Researcher: The target is an ECF subfamily RNA polymerase sigma-70 factor from Nocardioides.

Target sequence: MSPAVDESHVALVEALRQLPEAQRRALVLHHIADLSVHAVAAEVGVPEGTIKARLSRGRTALAVLLADPDDRPRGGLQEGASHA

Starting binder: SEVERLIEAALEKVRELKERADKHPNTEPFRAFARFFLRAIERYARKAEGRSEEEVIRRLERFFRVFFSIMKDLLEDLEEEQ

Modeller: Each substitution's effect is inferred from predictions of the complex, so structures and outcomes alike are computed, not measured.

Researcher: What does R39->D do in the binder's second helix?

Modeller: Predicted affinity falls. R39 forms a salt bridge with the target's D68, whereas the aspartate has no reliable placement. It probably turns attraction into repulsion. The starting design remains the reference, on which each candidate is built.

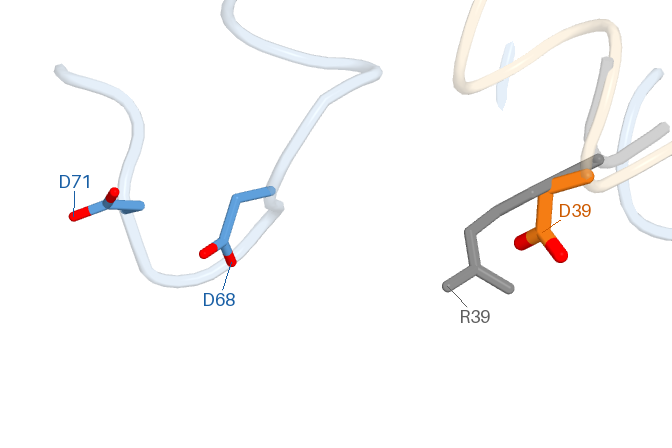
R39->D beside target D68 and D71, with the old side chain gray, the new one orange and target residues blue. Throughout, dashed lines are the polar contacts of just the one model drawn; some don't hold up in repeat predictions, and the text doesn't count them.

Researcher: And R35->N, one turn earlier?

Modeller: Predicted affinity rises, and this candidate becomes the reference. R35 lies against the target's D71, which asparagine only grazes. The contacts don't explain the gain.

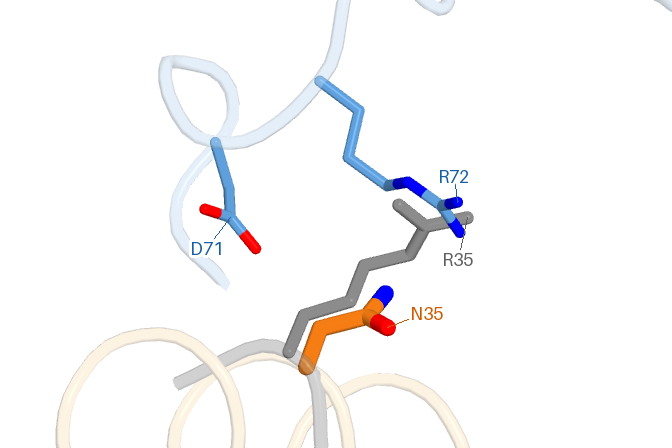
R35->N with target D71 and R72.

Researcher: What about R39->L/Y44->W, both in the second helix?

Modeller: The pair lowers predicted affinity. Leucine gives up R39's salt bridges to target D68 and D71, and binder R43 loses its bridge to target E7. Tryptophan rests on target V5 just as tyrosine does. Lost charge pairing is a plausible cause, though neither substitution is isolated.

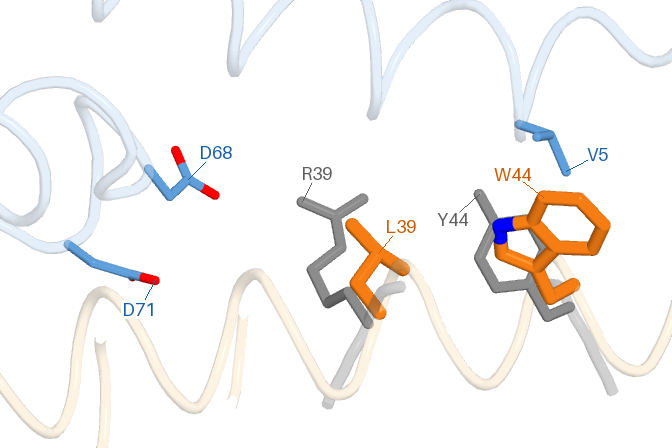
R39->L/Y44->W with target V5, D68 and D71.

Researcher: How does N35->R/F36->H fare?

Modeller: Predicted affinity falls sharply, and neither residue can be placed with confidence. In the reference, N35 brushes target D71 and F36 sits against target S8, A11 and L66. The starting design already has R35, so suspicion falls on the polar histidine, which seems ill suited to that largely nonpolar patch.

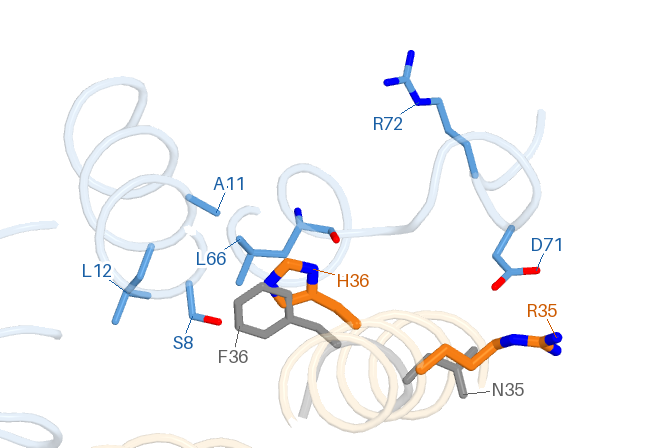
N35->R/F36->H with target S8, A11, L12, L66, D71 and R72.

Researcher: Suppose we take F33->L/S69->F, in the second and third helices.

Modeller: There is a large fall in predicted affinity. F33 packs against target A63 and L66, and S69 hydrogen-bonds to target H31, but their replacements have no dependable position. Phenylalanine cannot make serine's side-chain bond and might crowd the site, though either substitution could be responsible.

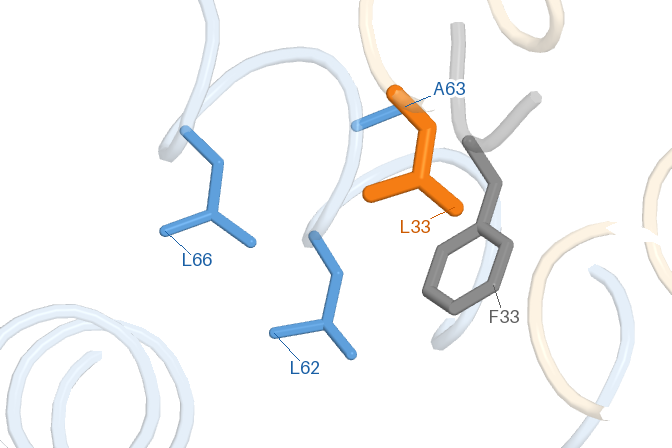
F33->L with target L62, A63 and L66.

Researcher: What happens with R15->Y in the first helix?

Modeller: Predicted affinity holds steady, so the reference stays. Neither side chain keeps contact with the target. Elsewhere, binder Y44 shifts from target V5 to D6 and binder F63 settles against target S8, with no net benefit.

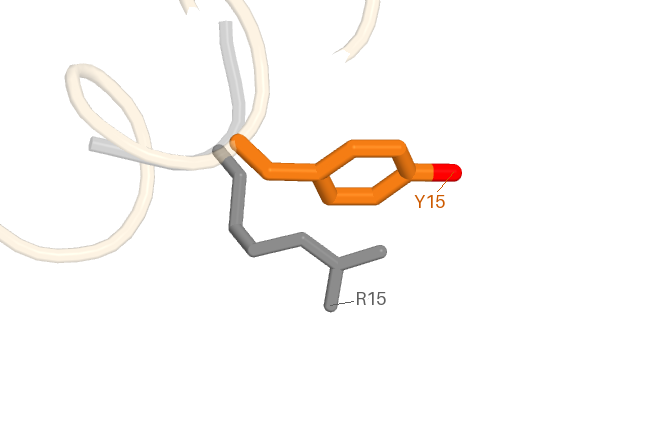
R15->Y, with no target residue close enough to draw.

Researcher: And N35->Y/R59->N in the binder?

Modeller: Predicted affinity drops. N35 lightly touches target D71, and the binder's R59, in the third helix, lightly touches target D6. Neither replacement keeps a contact, although binder F63 gains one with target V5. Removing a positive charge near D6 may matter, but the two effects can't be separated.

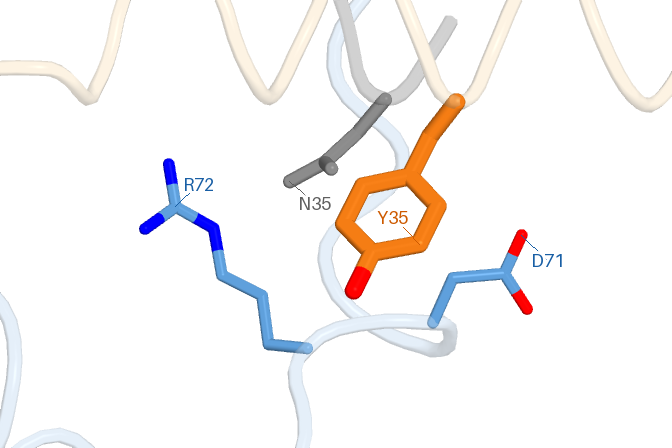
N35->Y with target D71 and R72.

Researcher: Does R51->H, in a binder loop, change anything?

Modeller: Predicted affinity is essentially unchanged. Neither arginine nor histidine engages the target consistently, so the reference stands.

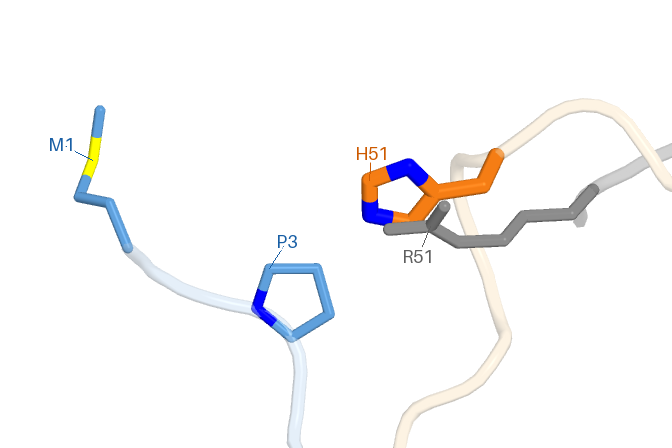
R51->H with target M1 and P3.

Researcher: What of K47->Y, late in the second helix?

Modeller: It leaves predicted affinity about level. Lysine skims target S2, A4 and V5, while tyrosine packs against V5. A firmer contact near the target's N-terminus apparently adds little, and it isn't kept.

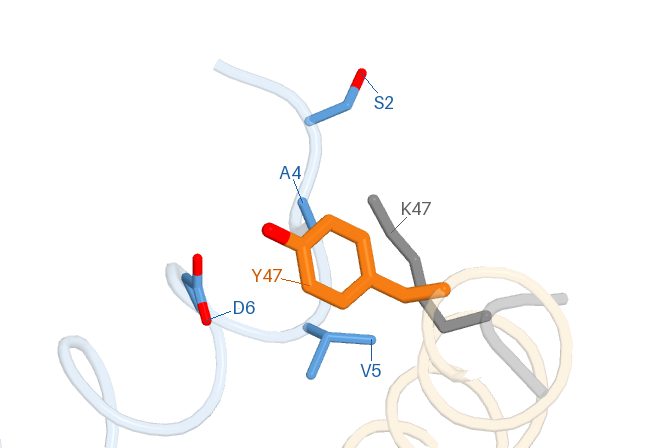
K47->Y with target S2, A4, V5 and D6.

Researcher: How about F33->I?

Modeller: Predicted affinity rises sharply, making this the reference. Phenylalanine lies on target A63 and L66, whereas isoleucine lies on L62 and A63, and binder A32 now reaches A63 too. The compact, branched side chain may let the helices sit closer. The gain comes even though binder R39 loses its salt bridge to target D68.

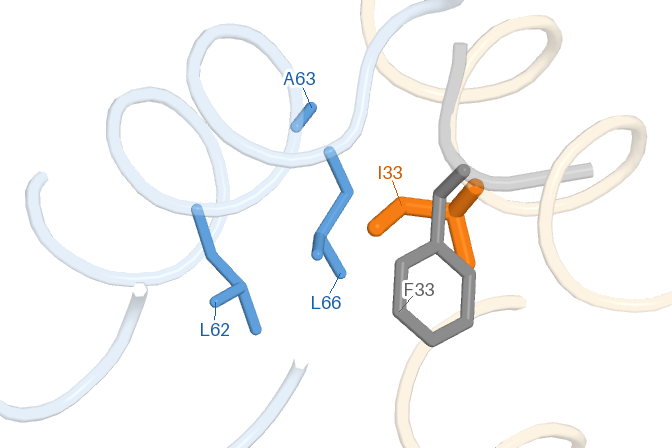
F33->I with target L62, A63 and L66.

Researcher: What does I70->Q do in the third helix?

Modeller: Predicted affinity falls steeply. I70 nestles against the target's H31 and R59, while glutamine's placement is uncertain. Although those target residues are polar, a histidine ring and an arginine stem offer surfaces that probably suit a hydrophobic partner.

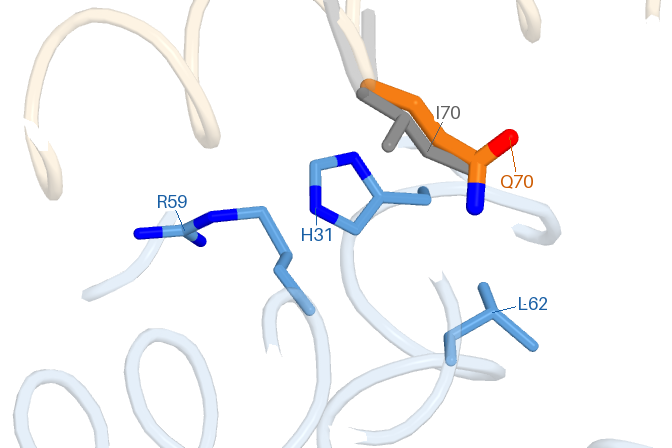
I70->Q laid onto the earlier design's pose, with target H31, R59 and L62.

Researcher: And F67->H, a turn before it?

Modeller: That lowers predicted affinity. F67 presses against the target's L12, which histidine scarcely reaches. The smaller, more polar ring likely covers the leucine less well.

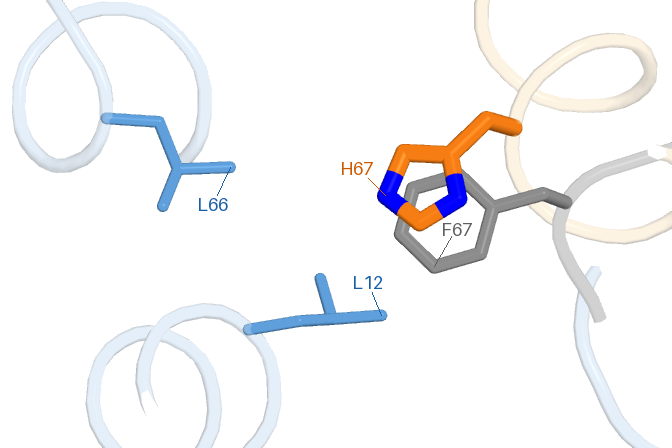
F67->H with target L12 and L66.

Researcher: How does R39->F compare?

Modeller: Predicted affinity falls. In this reference R39 only brushes target L66 and D68, and phenylalanine holds no contact. Alongside the aspartate and leucine candidates, this suggests that a positive charge helps near these acidic target residues, even without a steady salt bridge.

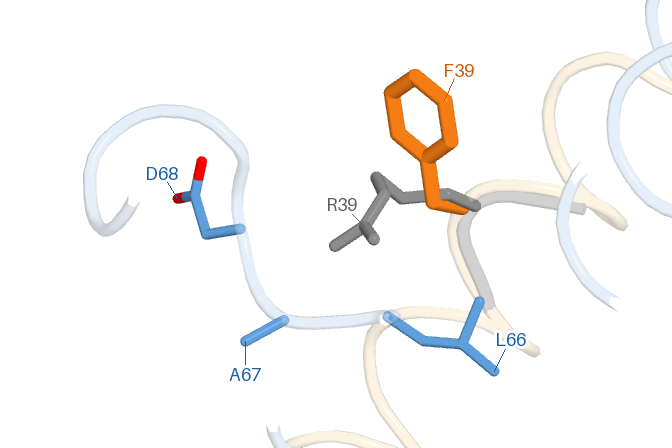
R39->F with target L66, A67 and D68.

Researcher: What about V66->I/D73->G, both in the third helix?

Modeller: Predicted affinity goes up, and both substitutions enter the reference. Isoleucine packs against target I32, as valine does. Glycine gives up D73's hydrogen bond to target H30, its packing on H31 and its salt bridge to the target's R59, which it now just grazes. Meanwhile binder S69 gains packing and a backbone hydrogen bond with target H31, and binder D77 settles against target S56. Removing a side chain may allow a closer approach, but this candidate can't apportion the credit.

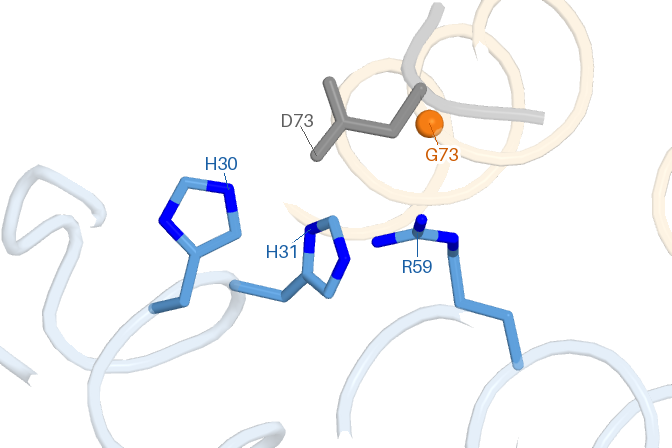
D73->G with target H30, H31 and R59.

Researcher: What follows from D77->R, further along that helix?

Modeller: A fall in predicted affinity. Arginine keeps the hydrogen bond to target S56, but loses the packing there and the salt bridge to the target's R59. Placing like charges together probably costs more than binder R43's new contact with target A4 returns.

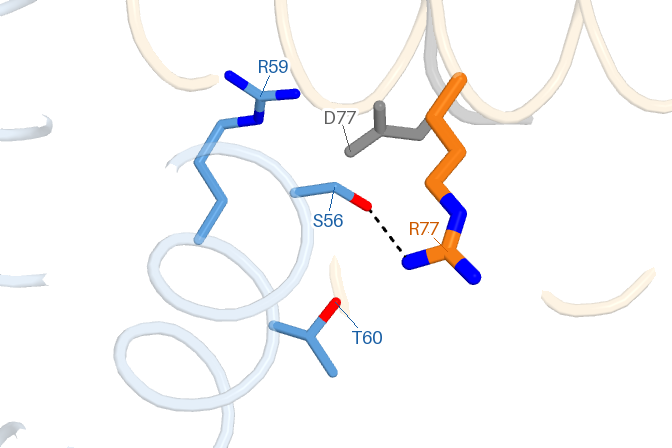
D77->R with target S56, R59 and T60.

Researcher: And D22->S in the first helix?

Modeller: Predicted affinity hardly moves. Neither residue has a lasting contact with the target, and the reference keeps D22.

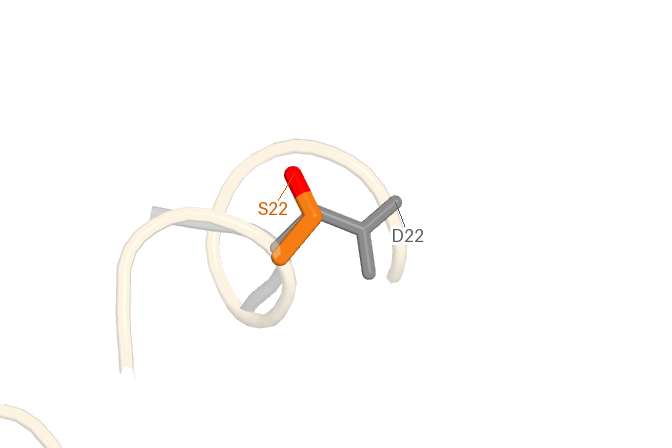
D22->S, with no target residue near enough to draw.

Researcher: How does E2->L/G73->D come out?

Modeller: Predicted affinity declines. Aspartate regains its contacts with target H30, H31 and R59, but binder S69 loses its packing and backbone bond with H31, and binder E28 leaves target P73. Position 2, in the first helix, has no steady target contact either way. That points, without proof, to glycine being preferable at 73: a salt bridge may not be worth disturbing its neighbours' fit.

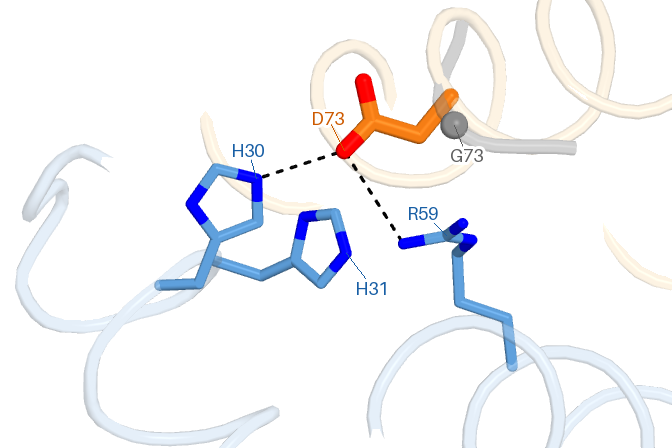
G73->D with target H30, H31 and R59.

Researcher: What about L74->M, next door?

Modeller: Predicted affinity stays about the same. Both hydrophobic side chains lie against the target's R59. Binder I33 gains contact with target L62, while binder N35 loses a hydrogen bond to target D71 and binder D77 its packing on target S56. The reference keeps leucine.

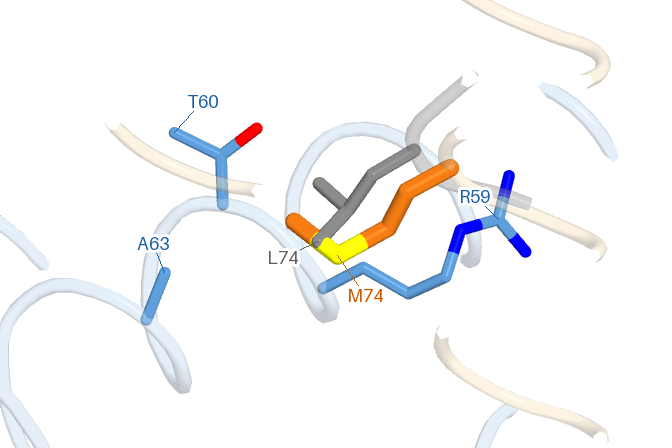
L74->M with target R59, T60 and A63.

Researcher: And P29->I/F63->N, in the second and third helices?

Modeller: Predicted affinity falls a long way. Isoleucine packs on target T60, which proline only skims. Asparagine trades F63's packing on target S8 and H9 for a hydrogen bond to target D6. Binder I33, R43 and K47 gain contacts, while N35 loses its bond to target D71. Losing the aromatic ring is a plausible cause, but replacing proline could also alter the start of the second helix.

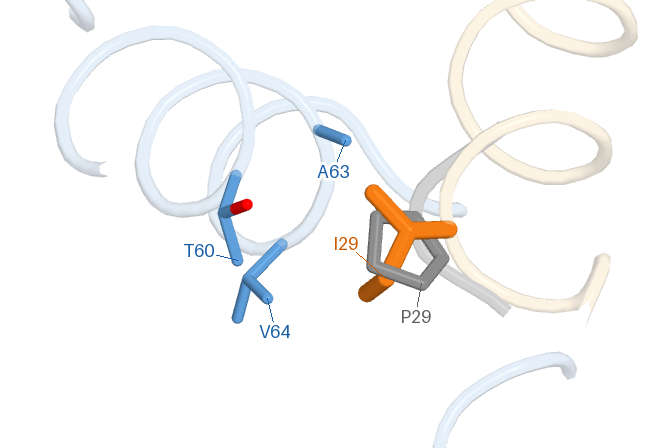
P29->I with target T60, A63 and V64.

Researcher: Which design comes out best overall?

Modeller: The one carrying F33->I/R35->N/V66->I/D73->G. Its predicted affinity is far above the starting design's, and its interface is modelled with confidence.

Final binder: SEVERLIEAALEKVRELKERADKHPNTEPFRAIANFFLRAIERYARKAEGRSEEEVIRRLERFFRIFFSIMKGLLEDLEEEQ

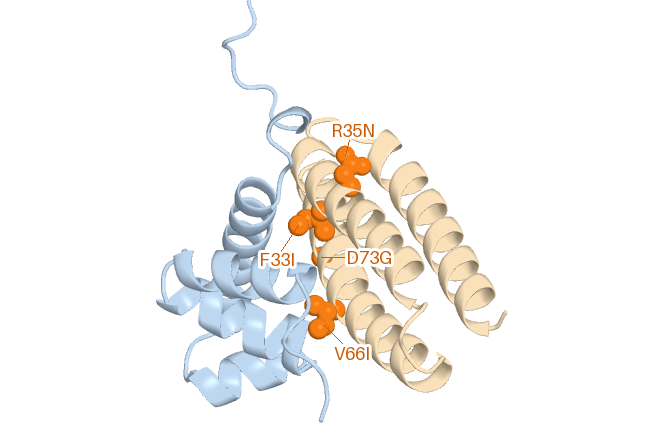
The final complex, with the target pale blue, the binder pale orange and side chains that differ from the start as orange spheres.

Researcher: So what does this target want from a binder?

Modeller: The predictions favor hydrophobic packing from the binder's second and third helices. That means isoleucine at 33 against target A63, phenylalanine at 36 against target S8, A11 and L66, phenylalanine at 67 against target L12, and isoleucine at 70 against target H31 and R59. Binder F63, on target S8 and H9, and I66, on target I32, extend that surface, though neither is tested alone. Leucine and methionine serve about equally at 74.

Around that core, they favor complementary charges: arginine at binder 39 near target D68 and D71, and aspartate at 77 against the target's R59. Asparagine at 35 is preferred to arginine and hydrogen-bonds to target D71 in the final design. Small residues appear to suit the region by target H31, with serine at binder 69 and probably glycine at 73.

They argue against polar replacements in the hydrophobic core, reversed charges at 39 or 77, and a nonpolar residue at 39. The substitutions at binder 15, 22, 47 and 51 offer no predicted gain.